Interviewer: A tyrosine stands out among the leucines and valines of this mostly helical site on CbpM, a chaperone modulator from Alphaproteobacteria, and a 75-residue minibinder is set against it.

The target sequence is: MMRADEIVKAITALRRSDLDTWLSEKLIFAQEWEGEPIFSAMECARIRLICMLRYELEIDPETLPVVLSLVDQLYQTRQRLLSLAAAVAAQDESVQAAVFASLGRECGSACKKDPVSGVIGV

The starting binder is: MSSEEFNKLDAEEFRRLWERMRPKMKKLIEREGGEDSEAIEEFEELDERMKKAYSKEDIAEVIALQLELLLEVVL

Folding the sequences together gives this model.
């Protein structure tokens, strides 16, 4: 967990007012410790992403939520696929074989190098 | 993605967003990963895919995939 003053020191382009704005717009979320906002490692990564979108890619403040939603959807889909792959990998070999046989029919024979690749390769 | 955010823009507006973002994304990938990197090759393949993207779903997908390439190089 990092305090807001620590994050502002770590990221050159970031100002404290940026964090306050993004918190009020619900683009980022903080926990509170003794009246001070604190951020998880995951939220710190999101703050770095928003800084890149705003200051390197020059995305307008009004468009920023749209671009963030595209990134969020991509990562959510990836996390769902990784979770599914892990669940399949934990199953007996007969279950795994059945899953990959079904995926082989859907995507063709070229997608069957390993369980994770087979599940993700759709 | 929430339908509210996706519904804020139509296909033409997503294409104009891509046109503004594309050169900056490519420049950052070149700066961090090199001009002849595999990431640049994939980025340019997505440029070709954009030429055939007409729905906002297809346009937004290209934007998201090119952003993913950038994020993999930078973050």
């Amino acid at each position: 967990m990092m305090r807001a003053d620590e994050i502002v020191k770590a990221i050159t382009a970031l100002r404290r007012s940026d964090l306050d704005t993004w918190l009020s717009e619900k683009l980022i979320f903080a926990q509170e410790w003794e009246g001070e906002p604190i951020f998880s490692a995951m939220e710190c990564a999101r703050i770095r992403l928003i800084c890149m979108l705003r200051y390197e890619l020059e995305i307008d403040p009004e468009t920023l939520p749209v671009v963030l939603s595209l990134v969020d959807q991509l990562y959510q889909t990836r996390q769902r696929l990784l979770s599914l792959a892990a669940a399949v990998a934990a199953q007996d070999e007969s279950v795994q074989a059945a899953v990959f046989a079904s995926l082989g029919r859907e995507c063709g024979s070229a997608c069957k190098k390993d369980p994770v690749s087979g599940v993700i390769g759709v | 993605m929430s339908s509210e955010e996706f519904n804020k823009l139509d296909a033409e507006e997503f294409r104009r967003l891509w046109e503004r973002m594309r050169p900056k994304m490519k420049k950052l990938i070149e700066r961090e990963g090199g001009e002849d990197s595999e990431a640049i090759e994939e980025f340019e393949e997505l440029d070709e895919r954009m030429k055939k993207a007409y729905s906002k779903e297809d346009i937004a997908e290209v934007i998201a995939l090119q952003l993913e390439l950038l994020l993999e190089v930078v973050l």

What kind of evidence do we have?

Designer: Every structure and outcome here is computed, not measured, with changes in binding reflecting how a structure prediction model rates each variant's interface.

Interviewer: The first trial makes L17G, R31F and L71I in the binder. What do the original residues touch?

Designer: L17 rests on the target's T63, R31 forms a salt bridge with its E56, and L71 lies against its L49, M52 and Y75. Computed binding goes down sharply, and the model cannot place the binder reliably. Glycine may loosen helix 2, and phenylalanine cannot pair with an acid, but the effects aren't separable. The start remains the working design.

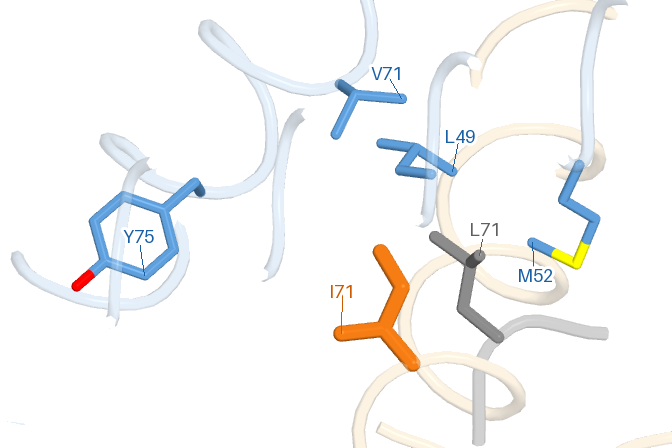
L71I with target L49, M52, V71 and Y75; in close-ups the old side chain is gray, the new one orange and the target's residues blue. In every panel, a dashed line is a polar contact in that particular model; only those that persist from model to model count as bonds in the text.

Interviewer: What about S3N, L9W and E68D?

Designer: S3 has no lasting contact, and L9, in a loop, touches target V66. E68, on helix 4, leans on target L74 and pairs with R78. This variant is far superior by the score and becomes the working design. N3 grazes target Q73, W9 spans T63 and V66, and D68 keeps its partners while adding a hydrogen bond to Y75. The broader ring and the shorter acid could both contribute.

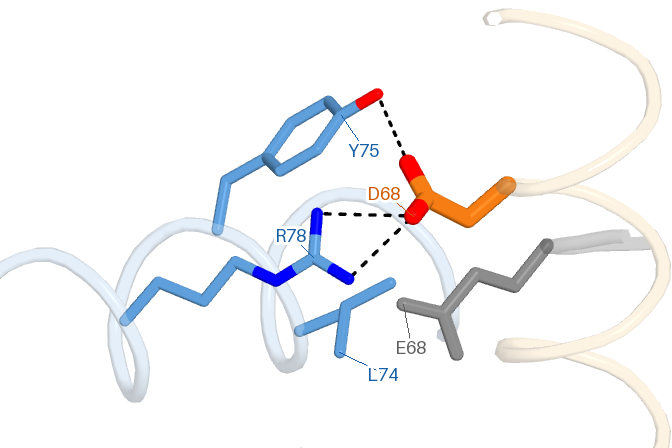
E68D beside target L74, Y75 and R78.

Interviewer: And D68E alone, restoring the longer acid?

Designer: D68 starts against target L74, Y75 and R78. Computed binding goes down, so aspartate stays. Glutamate retains L74 and the salt bridge but loses the hydrogen bond to Y75. I infer that the shorter side chain positions its carboxylate to serve both tyrosine and arginine.

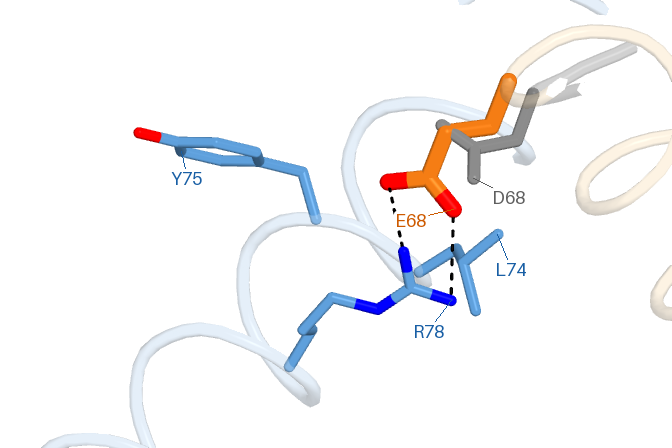
D68E with target L74, Y75 and R78.

Interviewer: Next come R31E, A60G and L70S.

Designer: The binder's R31 pairs with target E56, its A60 touches target L70, and its own L70 covers target M52 and L57. The result is far inferior by the score, with no dependable binding arrangement, and is dropped. Each change is a plausible cause: acid facing acid, glycine in a helix, and a small polar group on a greasy patch.

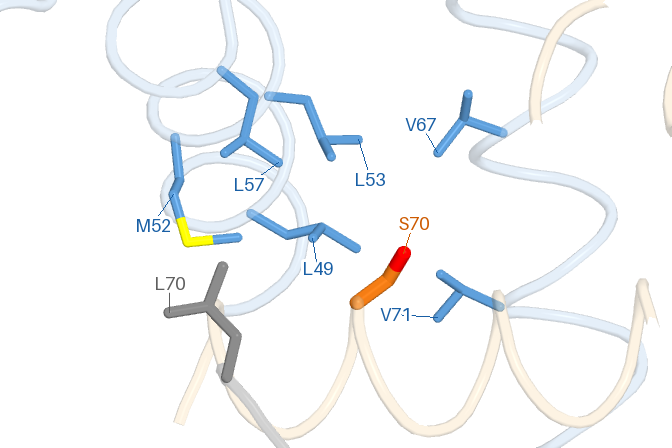
Binder L70S near target M52, L53 and L57.

Interviewer: How do W9Y, R31K and E61L fare?

Designer: W9 covers target T63 and V66, R31 pairs with E56, and E61 lies along the target's tail at S117, G118 and I120, hydrogen bonding to the G118 backbone. Computed binding holds about level, and the working design stands. Y9 keeps only V66, K31 finds no stable partner, and L61 touches V116. The binder's K24 also loses its salt bridge to target E58. Those polar links seem dispensable, at least in this combination.

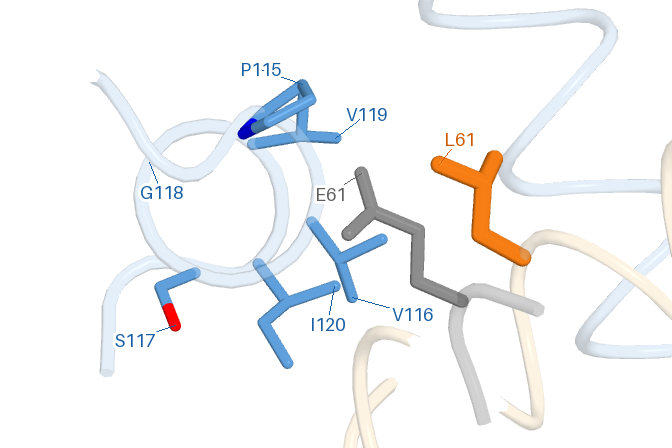
E61L beside target V116, S117, G118 and I120.

Interviewer: What happens with I63Y by itself?

Designer: I63, on helix 4, presses against target L70. With tyrosine, computed binding goes down steeply and the model settles on no convincing complex. Probably this spot has no room for a large ring with a hydroxyl. Isoleucine stays.

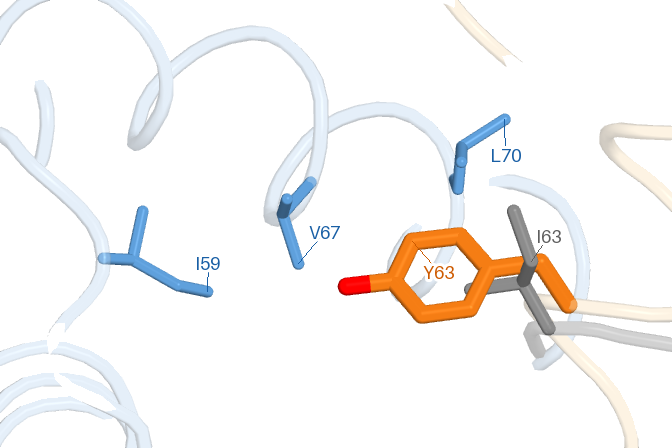
I63Y among target I59, V67 and L70.

Interviewer: Then L71I, this time on its own?

Designer: In the working design, the binder's L71 touches target L49 and M52. The variant is superior by the score, and the change is carried forward. I71 keeps only L49, but the binder's V74 and L75 now reach M52, while its L67 leaves target L53. Branching nearer the backbone may let the end of helix 4 settle differently. That points to L17G or R31F as the trouble in the first trial, although the background has since changed.

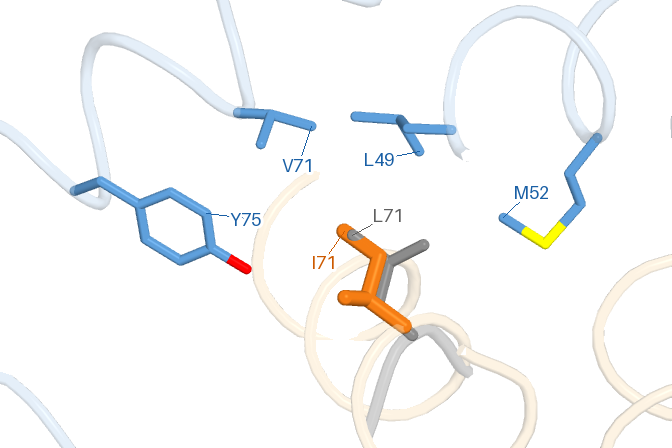
L71I with target L49, M52, V71 and Y75.

Interviewer: Suppose we make R31Y, L67Q and I71Y.

Designer: R31 pairs with target E56, L67 sits on target V71, and I71 on target L49. Computed binding goes down heavily, leaving the binder's placement uncertain, so none is kept. A polar amide and a bulky ring in the hydrophobic center are likely culprits, though neither is tested alone.

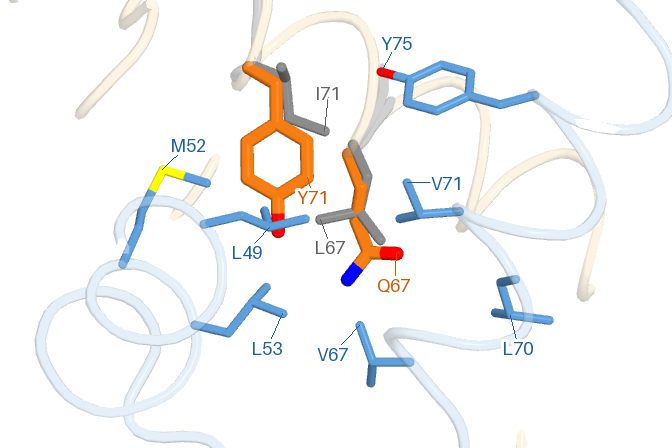
I71Y and L67Q near target L49, M52, V71 and Y75.

Interviewer: And F14L, M25R and I71M?

Designer: F14 lies across target V66 and L70, M25 touches L57, and I71 touches L49. By the score this is much inferior, with no trustworthy complex to inspect, and it is set aside. Arginine puts charge against a leucine, which may be costly, but the smaller residue at 14 or the flexible methionine at 71 could matter too.

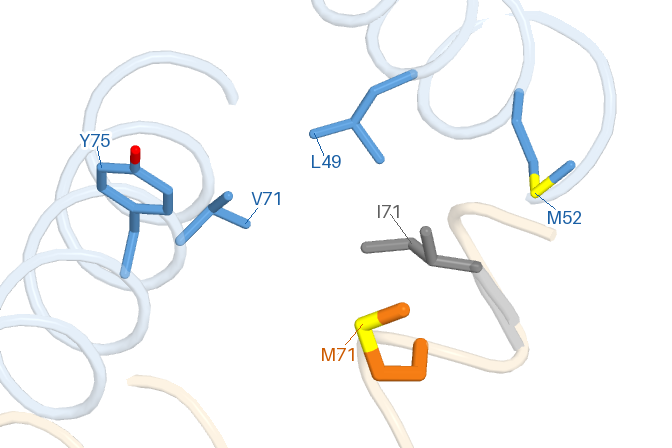
I71M with target L49, M52, V71 and Y75.

Interviewer: What of S2N, E5P and R22A?

Designer: S2 brushes target S69, E5 rests on P65 and V66, and R22 has no regular partner. Computed binding is essentially unchanged, as is the working design. N2 and P5 make the same contacts as before, and A22 makes none. Position 5 apparently needs no charge, and proline may be tolerable so near the start of a helix.

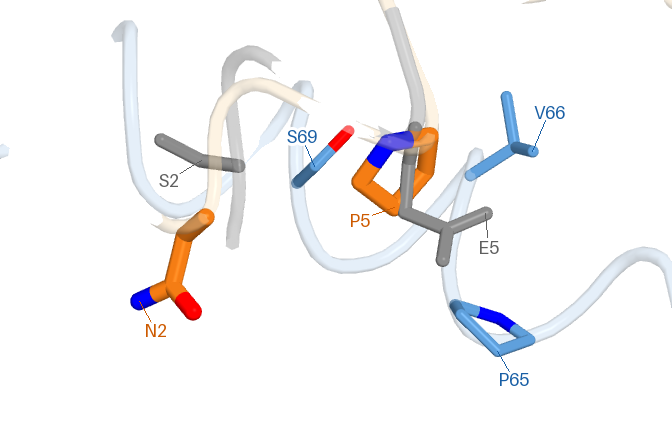
E5P and S2N beside target P65, V66 and S69.

Interviewer: Now E5P comes with F6I and E32K.

Designer: E5 touches target P65 and V66, F6 touches target L70, and E32 makes no persistent contact. The score shows a near tie, so nothing is adopted. P5 keeps only V66, I6 meets S69 as well as L70, and K32 stays free. An aromatic ring seems optional at 6.

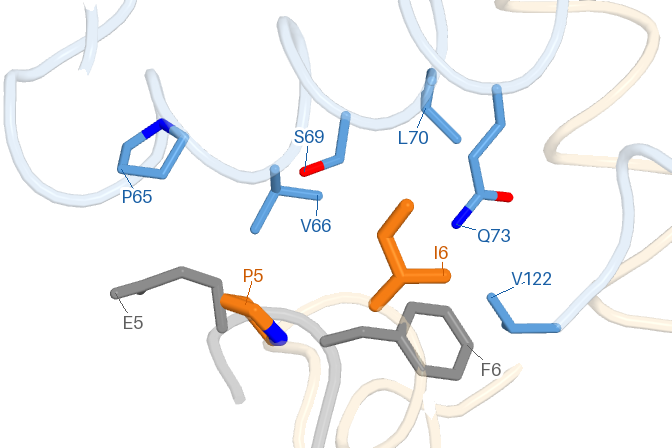
F6I and E5P near target P65, V66, S69 and L70.

Interviewer: What does D47S do?

Designer: D47 is on helix 3, without a consistent target contact. Computed binding hardly moves, and we keep aspartate. Serine makes no contact either, as suits a position away from the interface. The binder's M21 slips off target V67, for no evident reason.

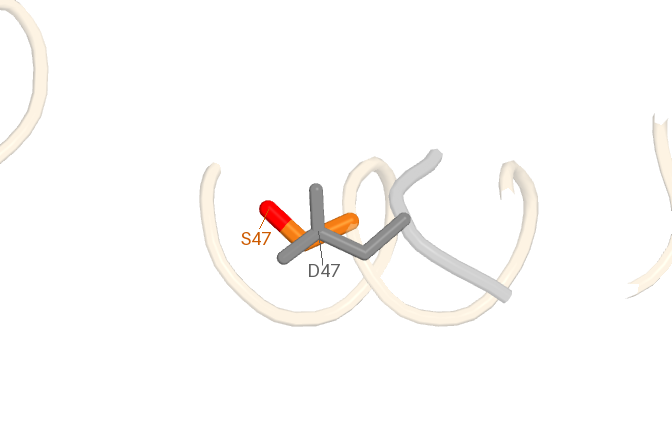
D47S, with no target residue near enough to draw.

Interviewer: Take F6Y, L70M and L75F.

Designer: The binder's F6 touches target L70, its own L70 covers M52 and L57, and its L75, just past helix 4, meets R48, L49 and M52. The variant is neither superior nor inferior by the score and isn't carried forward. Each replacement keeps those partners, and the binder's L28 gains target M52. These spots appear to accept other largely hydrophobic shapes.

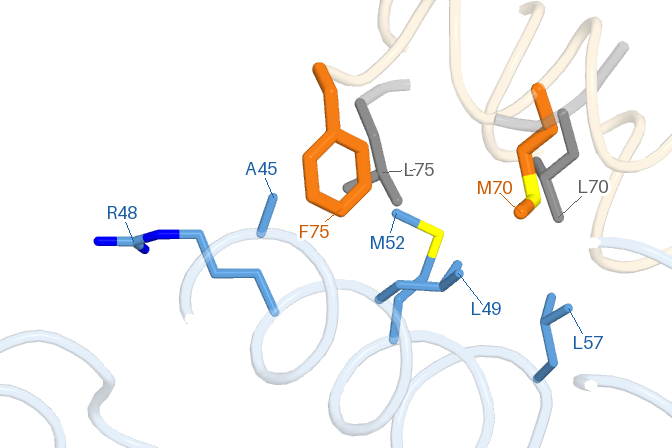
Binder L75F and L70M with target R48, L49, M52 and L57.

Interviewer: And L70M with M21V and V74M?

Designer: The binder's L70 lies on target M52 and L57, M21 on I59 and V67, and V74 on M52. Computed binding stays much the same, leaving the working design in place. Both new methionines preserve the old contacts, while the shorter V21 keeps only I59. Retaining greasy character may be enough here.

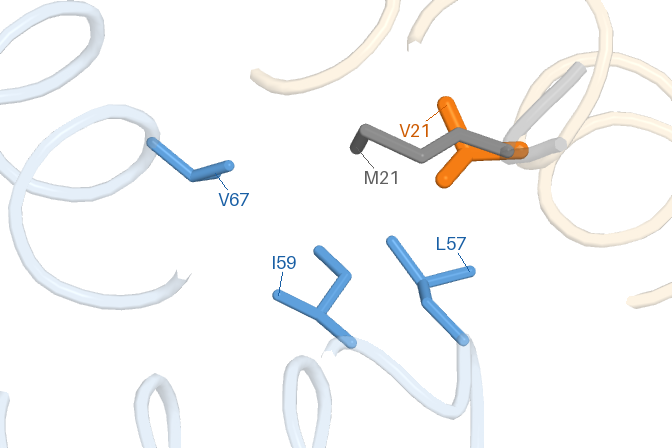
M21V beside target L57, I59 and V67.

Interviewer: How about A64H, L67Y and I71F?

Designer: All lie along helix 4, with A64 against target L70 and L74, L67 against V71, and I71 against L49. Computed binding goes down a long way, and no credible placement emerges, so these are discarded. I suspect the rings overcrowd a close-fitting face, but can't say which matters most.

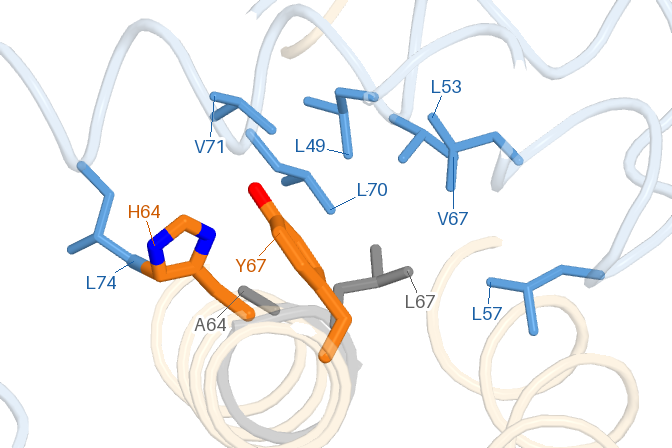
L67Y and A64H among target L70, V71 and L74.

Interviewer: What about M1N, W9Y and E19K?

Designer: M1 just skims target L27, W9 covers T63 and V66, and E19 has no settled contact. The score is about even, and the working design is retained. N1 and K19 hold no target partner, and Y9 again keeps only V66. Tyrosine seems an adequate substitute for tryptophan.

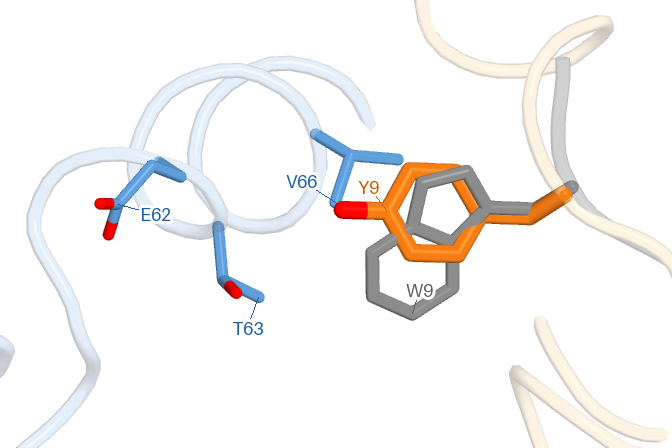
W9Y near target E62, T63 and V66.

Interviewer: Which design comes out best overall?

Designer: The one carrying S3N, L9W, E68D and L71I. It is far superior to the start by the score, and its interface is predicted with confidence.

Its sequence is: MSNEEFNKWDAEEFRRLWERMRPKMKKLIEREGGEDSEAIEEFEELDERMKKAYSKEDIAEVIALQLDLLIEVVL

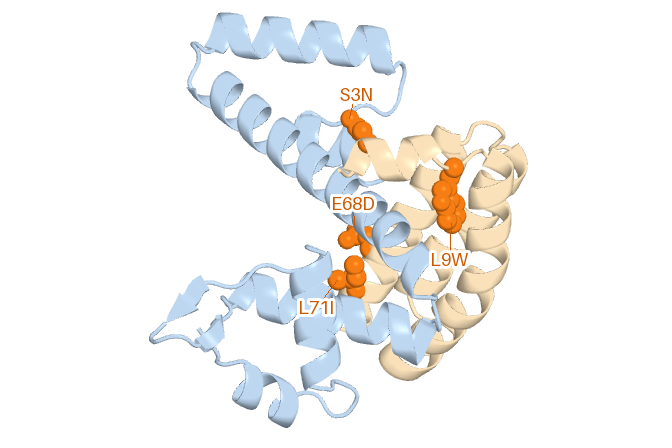
The final complex, with the target pale blue, the binder pale orange and side chains that differ from the start as orange spheres.

Interviewer: So what does this target want from a binder?

Designer: The predictions favor a close-fitting aliphatic face on helix 4: the binder's A60, I63 and A64 against target L70, its L67 against V71, and isoleucine over leucine at 71, against L49. Beside that face, they prefer aspartate to glutamate at 68, where it can engage both target Y75 and R78.

Around this center they favor hydrophobic cover. The binder's F14, L17, M21 and M25 line target L57, I59, T63, V66 and V67, its positions 70, 74 and 75 surround M52, and either tryptophan or tyrosine at 9 covers V66. The salt bridges to target E56 and E58 look less essential.

Avoid tyrosine at binder position 63. On the weaker evidence of combined changes, also avoid rings at 64, 67 and 71, glycine in the contact helices, and polar or charged side chains at 25, 67 and 70, where the target offers a greasy surface.